# Minibinder mutations against the ribonuclease P protein component

The target is the ribonuclease P protein component from *Rippkaea orientalis*.

Target sequence: MGLPKLNRLKSPREFQAVYQRGQRYQSDRLVLRVLWITDKTSNPAPTQFGIAISQKVSKKAVVRNRLKRQIKGAIRVLLPFIAPGAKIVISVRGNVSECQYEHFLRELKKLLIKAKIIYGHTREYFL

Starting binder: DFEEVLEEFARAKSPRQKRAVLERARELERLAREEGEEEAARHLRGMIQNVEALLEEEDREAAQ

Folding the sequences together gives this model.
Amino acid sequence: MGLPKLNRLKSPREFQAVYQRGQRYQSDRLVLRVLWITDKTSNPAPTQFGIAISQKVSKKAVVRNRLKRQIKGAIRVLLPFIAPGAKIVISVRGNVSECQYEHFLRELKKLLIKAKIIYGHTREYFL
Amino acid sequence: DFEEVLEEFARAKSPRQKRAVLERARELERLAREEGEEEAARHLRGMIQNVEALLEEEDREAAQ
Repeated sequence: MGLPKLNRLKSPREFQAVYQRGQRYQSDRLVLRVLWITDKTSNPAPTQFGIAISQKVSKKAVVRNRLKRQIKGAIRVLLPFIAPGAKIVISVRGNVSECQYEHFLRELKKLLIKAKIIYGHTREYFL
Repeated sequence: DFEEVLEEFARAKSPRQKRAVLERARELERLAREEGEEEAARHLRGMIQNVEALLEEEDREAAQ
């Protein structure tokens, strides 16, 4: 189970740009870095995600891969609600050893709303 | 409106239902562009792209 290719960050250069220039949002267990891509067209590119789990979180690859799978699953559920035009890197913080998928989904949704990536509070669309 | 389409998609269970909601989103995008509602049209275009990519990915996973 993976992200659609359209929604994946493609290169280390893109990760670096998001780390250097992206705005940071955090919860108890997640960190989002969000870089909005300025685009003068009316059809901005789809938002792309990267997931970076440090060895400081766990030295065990199986643990890091499980966390990546859980976060990818949460992103897939939220994709229909995701605004275009951003590059996002997601990492983890705090004690995540006991976290379940539902915890990541809840926190990720909250952070994406705060970053205005998910349309959770605006009703300015046409009727 | 855009939020209503998102709620419909969240409730859709089958690929057929998801594609029906996608068709509604395409119609709403067309109407928004005709009315000059650029921000609404942009958001609907983004949703359409993401949903199309998800359905394509799910089709590939099912074919295995």

All structures and binding changes described here are computational predictions, not experimental observations.

## Trial 1: L31->V and L54->A

Binder L31, in helix 2, has no stable target contact, while L54, in helix 3, rests on target R76, L79 and P80. The variant is predicted to be a far worse binder than the starting design, which remains the incumbent. No reliable complex emerges. Shortening L54 probably strips away hydrophobic packing, although L31->V could also disturb the fold.

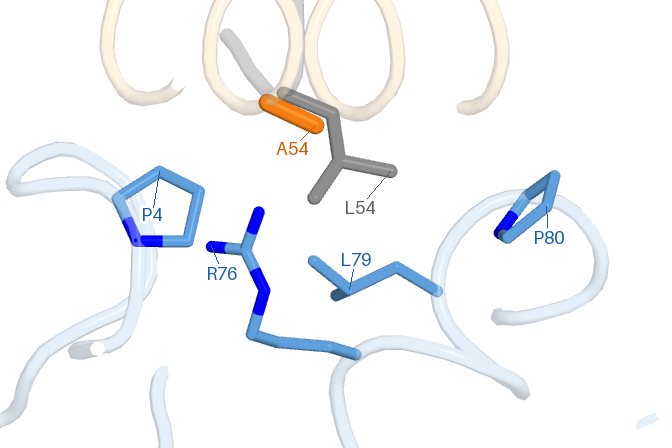
L54->A (old side chain gray, new orange) beside target P4, R76, L79 and P80 (blue). Each close-up shows one of several predicted models, with close polar atoms joined by dashes; the description keeps to bonds found in a majority of the models.

## Trial 2: L6->Y and F9->M

In helix 1, binder L6 touches target F81, and F9 touches target P80. Together the mutations produce much tighter predicted binding, and both are carried forward. Y6 retains F81, while M9 spans P80 and F81. Flexible methionine may fit this nonpolar patch better than a rigid ring, but neither mutation is tested alone.

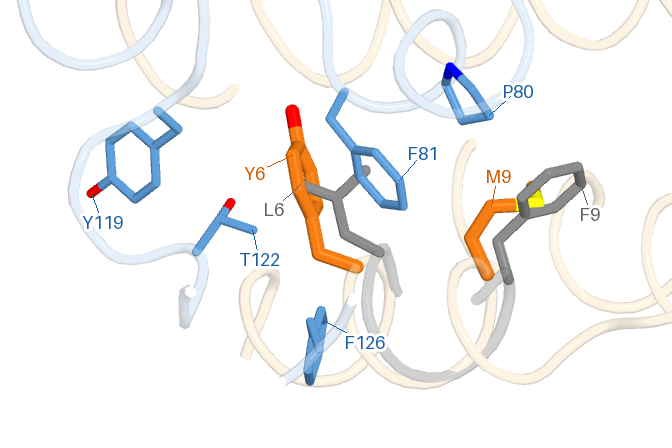
L6->Y and F9->M with target P80, F81, Y119 and F126.

## Trial 3: M47->L and Q49->L

In helix 3, binder M47 lies against target P80; Q49 hydrogen-bonds to target N43 and touches P46. With these mutations, affinity will probably decrease, so the incumbent stays. L47 only grazes P80, and L49 keeps P46 but cannot form the hydrogen bond. Either loss could be responsible.

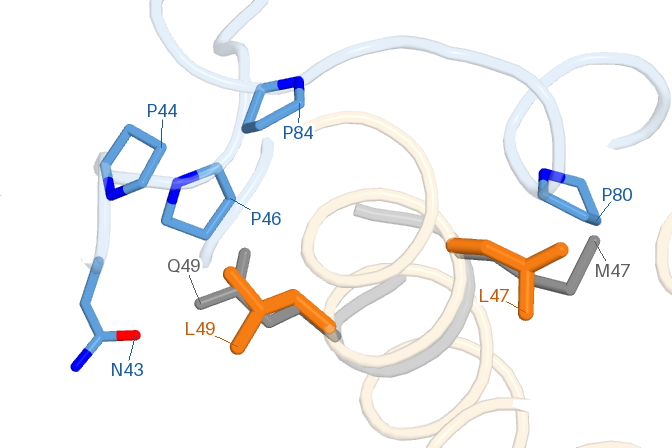
M47->L and Q49->L with target N43, P46 and P80.

## Trial 4: N50->H and L54->A

Binder N50 hydrogen-bonds to target N7 and the backbone of L79 and I82, while L54 covers target P4, R76, L79 and P80. The variant is a far worse predicted binder than the incumbent and is dropped. Its placement on the target is uncertain. Histidine may not reproduce the amide's bonding geometry, but L54->A, shared with trial 1, could be sufficient explanation.

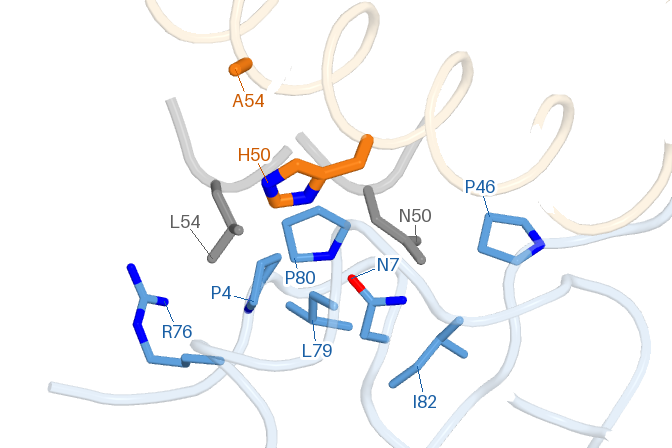
N50->H and L54->A with target N7, L79, P80 and I82.

## Trial 5: A10->G, M47->Q and E58->K

Binder A10 contacts target F81 and F126, M47 contacts P80, and E58 brushes R76. The combination produces much looser modelled binding and is discarded. Q47 gains a hydrogen bond to the P80 backbone, but G10 scarcely reaches the target and K58 makes no lasting contact. Glycine may cost both packing and helix stability, and lysine may be repelled by R76.

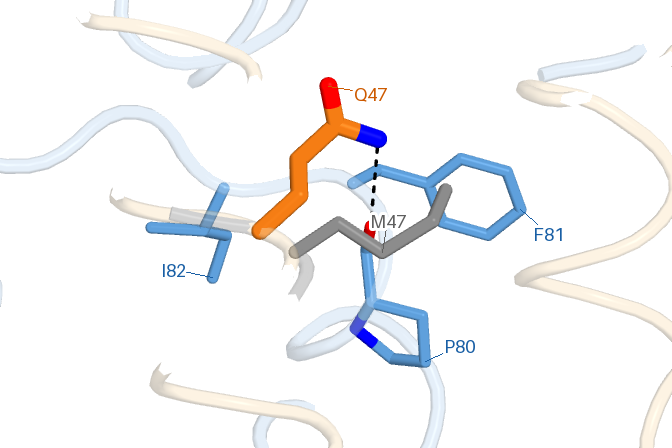
M47->Q with target P80, F81 and I82.

## Trial 6: H43->R

Binder H43, in helix 3, sits against target A83 and Y119. With arginine here, affinity is expected to increase, and the variant becomes the incumbent. R43 keeps Y119 and hydrogen-bonds to the backbone of target K116 and I117. Its long side chain probably brings donors to carbonyl oxygens that histidine cannot reach.

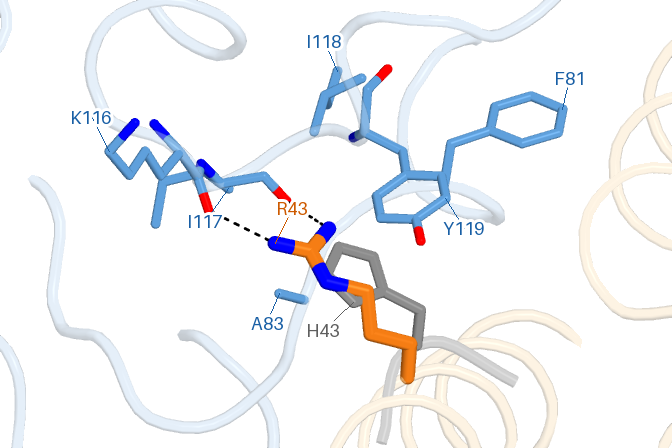
H43->R with target A83, K116, I117 and Y119.

## Trial 7: F2->I

Binder F2, at the start of helix 1, leans on target Y119. The variant is predicted to bind about as well as the incumbent, which is retained. I2 makes only glancing contact with Y119, suggesting that the phenyl ring contributes little.

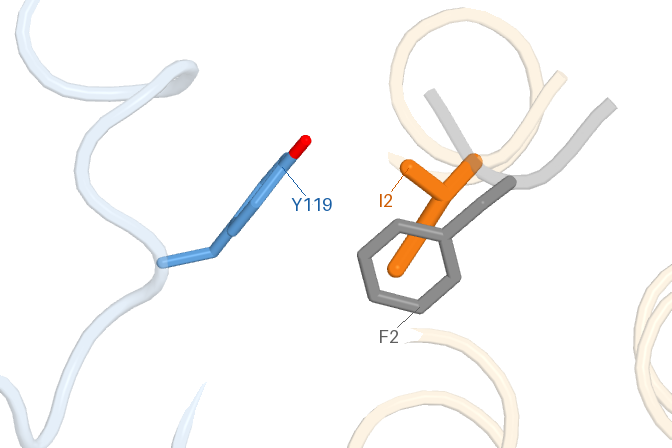
F2->I with target Y119.

## Trial 8: R11->Y, R33->D and E58->N

Binder R11 has no persistent target contact, R33 skims target S42 and N43, and E58 skims R76. These mutations produce looser predicted binding and are not kept. Y11 and D33 make no stable contact. N58 hydrogen-bonds to R76, while binder E61 loses its salt bridge to that residue. The contacts offer no clear explanation.

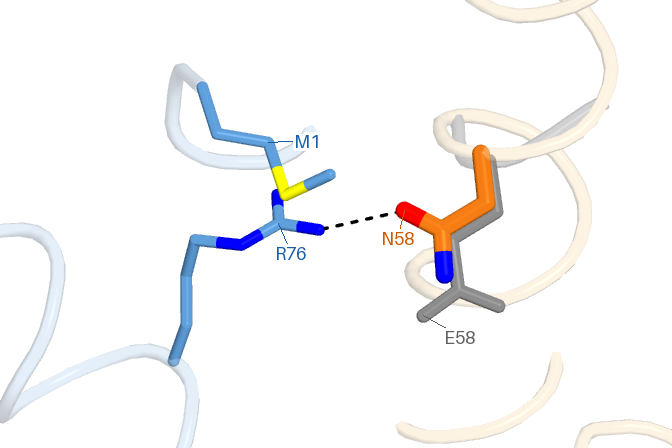
E58->N with target M1 and R76.

## Trial 9: M47->Y, A53->G and E57->P

Binder M47 touches target P80, A53 nestles against P4 and L6, and E57 lightly meets G2, L3, P4, R8 and R76. Affinity will probably fall sharply, so the incumbent stands. No dependable binding arrangement is found. Glycine and proline are both likely to destabilize helix 3, obscuring any effect of the tyrosine.

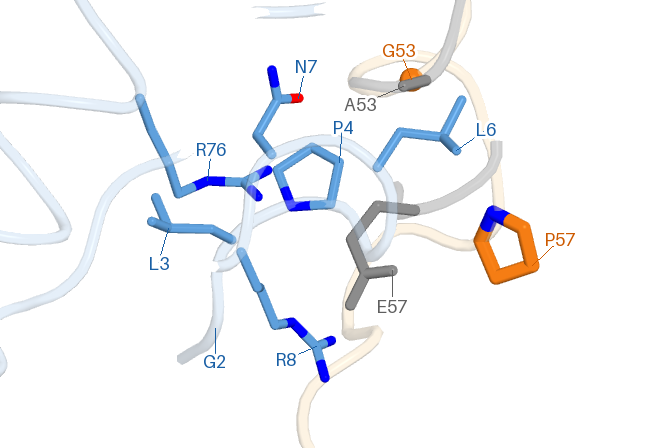
A53->G and E57->P with target G2, L3, P4 and L6.

## Trial 10: R42->A, V51->F and E58->R

Binder R42 lies along target P44 and P84 and hydrogen-bonds to the P84 backbone. Binder V51 touches target P80, and E58 grazes R76. The variant is computed to be a far worse binder and is set aside. With no trustworthy complex, lost R42 contacts, crowding at P80 and repulsion from R76 all remain plausible causes.

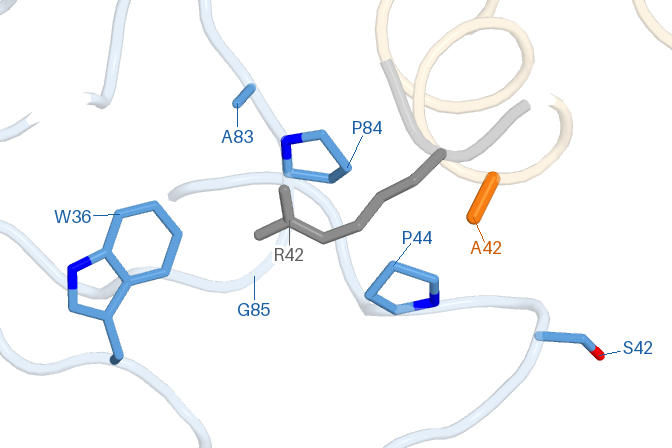
R42->A with target W36, P44 and P84.

## Trial 11: E7->D

Binder E7, in helix 1, just reaches target R123. The mutation produces roughly equivalent predicted binding, leaving the incumbent in place. D7 both touches and hydrogen-bonds to target Y125. A bond at the interface's edge may merely replace one to water.

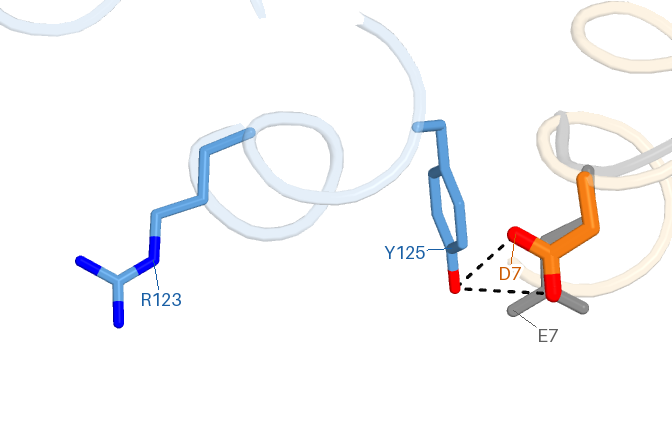
E7->D with target R123 and Y125.

## Trial 12: E7->R and L54->M

Binder E7 brushes target R123, and L54 rests on P4, R76, L79 and P80. Affinity will probably stay about the same, and neither mutation is adopted. R7 settles against target Y125 and M54 preserves leucine's partners, although binder N50 loses its bond to target I82. Methionine appears an adequate aliphatic substitute.

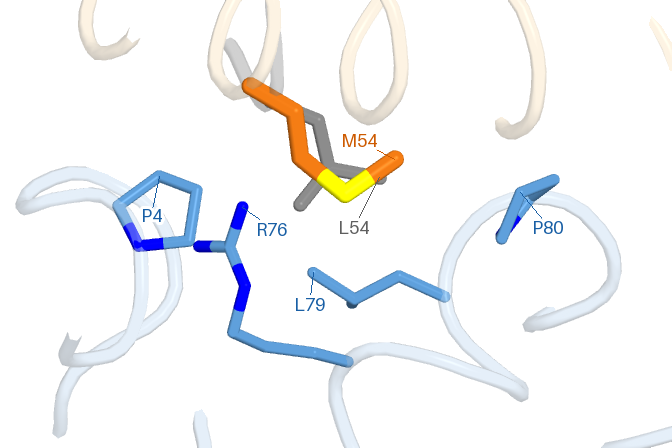
L54->M with target P4, R76, L79 and P80.

## Trial 13: Y6->M, E7->R and E57->M

Binder Y6 contacts target F81, while E7 only skims R123 and E57 only skims G2, L3, P4, R8 and R76. The variant is a better predicted binder than the incumbent and replaces it. M6 reaches target F81 and F126, R7 meets Y125, and M57 lies across M1, G2, L3 and P4. Broader nonpolar packing probably helps, though no single mutation can be credited.

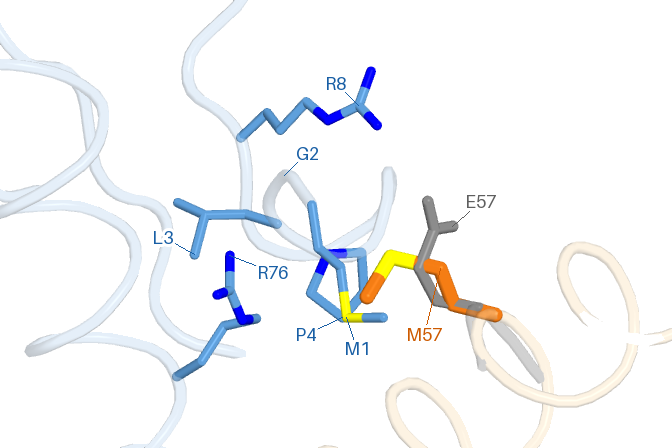
E57->M with target M1, G2, L3 and P4.

## Trial 14: M9->S and L54->F

Binder M9 spans target P80 and F81, and L54 touches P4, L79 and P80. The pair produces far looser predicted binding and is rejected. The complex cannot be modelled with confidence. Serine may leave the hydrophobic patch uncovered, and phenylalanine may be too bulky where leucine and methionine fit.

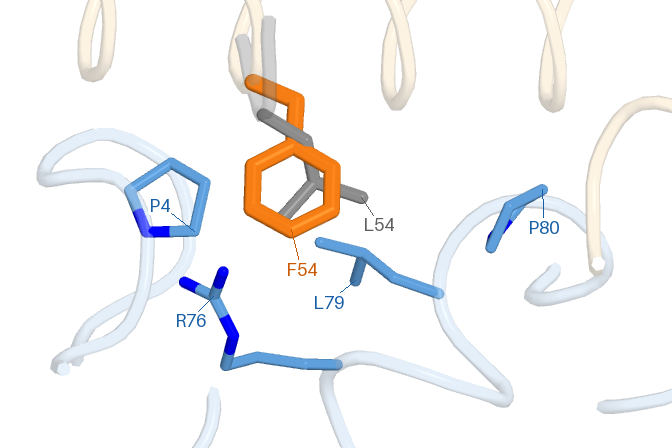
L54->F with target P4, L79 and P80.

## Trial 15: R43->H

Binder R43 touches target A83 and Y119 and bonds to the K116 and I117 backbone. On reversion to histidine, affinity is expected to decrease, so arginine stays. H43 keeps only A83, and binder E3 loses its hydrogen bond to target Y119. This mirrors trial 6, supporting the inference that reach matters.

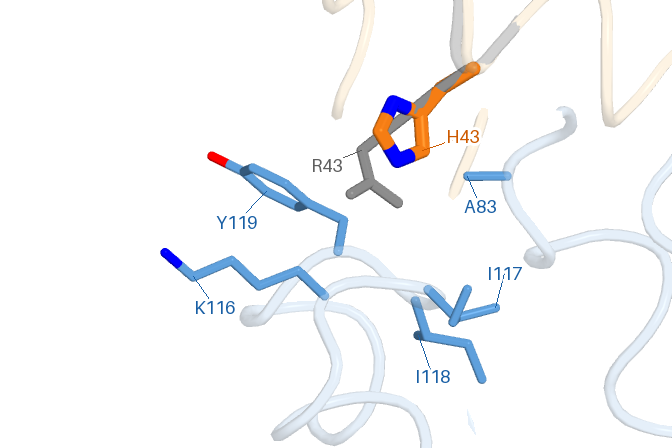
R43->H with target A83, K116, I117 and Y119.

## Trial 16: E3->K, R7->H and L54->M

Binder E3 touches and hydrogen-bonds to target Y119, R7 contacts Y125, and L54 contacts P4, L79 and P80. The variant is predicted to be about as good a binder as the incumbent, which is kept. K3 touches Y119 without the bond, H7 grazes target F126, and M54 again retains leucine's partners. Binder positions 3 and 7 seem permissive.

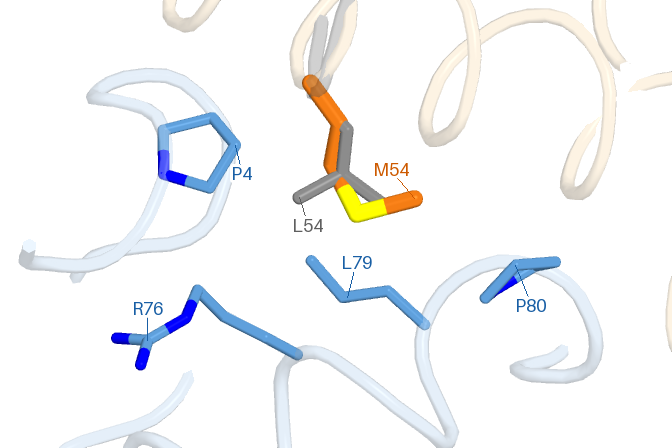
L54->M with target P4, R76, L79 and P80.

## Trial 17: M6->L, L54->H and M57->E

Binder M6 lies against target F81 and F126, L54 against P4, L79 and P80, and M57 against M1 through P4. These mutations produce much looser computed binding and are abandoned. No credible complex results. Because the starting design accommodates L6 and E57, the chief suspect is H54, a polar ring on a nonpolar surface.

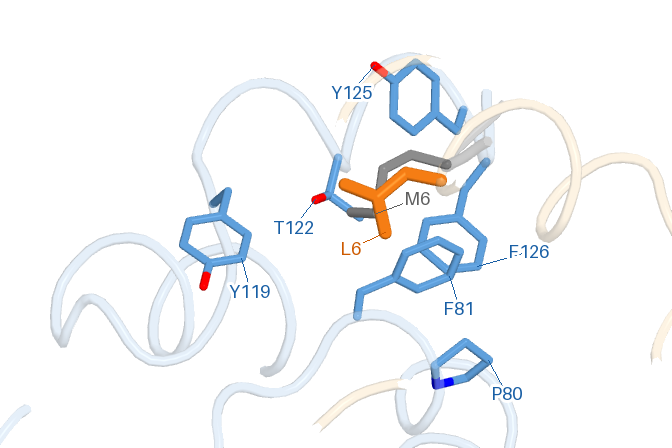
M6->L with target P80, F81, Y125 and F126.

## Trial 18: R43->E

Binder R43 bonds to the backbone of target K116 and I117 and rests on A83 and Y119. With glutamate, affinity will probably drop steeply, and the incumbent is unchanged. E43 retains only Y119, while binder E3 and R42 lose their hydrogen bonds to target Y119 and P84, respectively. A carboxylate cannot donate to backbone carbonyls and may repel them, which would explain a larger penalty than histidine's.

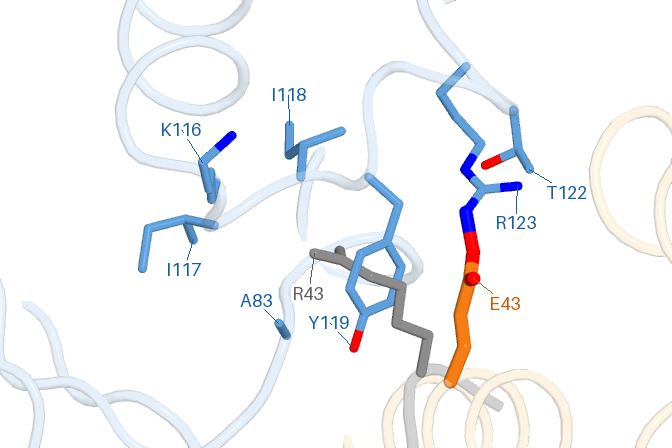
R43->E with target A83, K116, I117 and Y119.

## What the target wants from a binder

The best design comes from trial 13 and differs from the start by L6->M, E7->R, F9->M, H43->R and E57->M. It is predicted to bind far better, with a confidently modelled interface.

Final binder: DFEEVMREMARAKSPRQKRAVLERARELERLAREEGEEEAARRLRGMIQNVEALLEMEDREAAQ

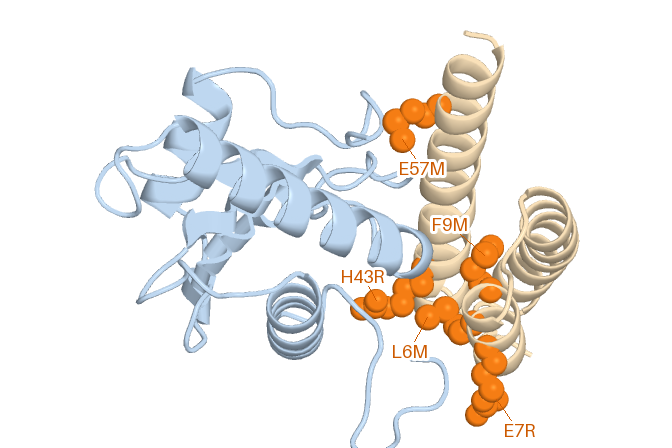
The final complex, with the target pale blue, the binder pale orange and side chains differing from the start as orange spheres.

The predictions favor nonpolar coverage of target L79, P80 and F81, supplied by binder M6, M9, A10, M47, V51 and L54. Position 54 appears to need leucine or methionine. Binder A53 and M57 extend this packing onto the target's N-terminal loop. Most of these preferences rest on combined mutations.

The best-isolated preference is for arginine at binder position 43, a long donor facing the backbone of target K116 and I117. Binder R42 and N50 also bond to the target backbone and seem worth preserving. Binder positions 2, 3 and 7 tolerate change, and the salt bridge between binder E61 and target R76 appears dispensable.

The predictions disfavor glutamate or histidine at binder position 43 and, less directly, alanine or a ring at 54 and glycine or proline within the contacting helices.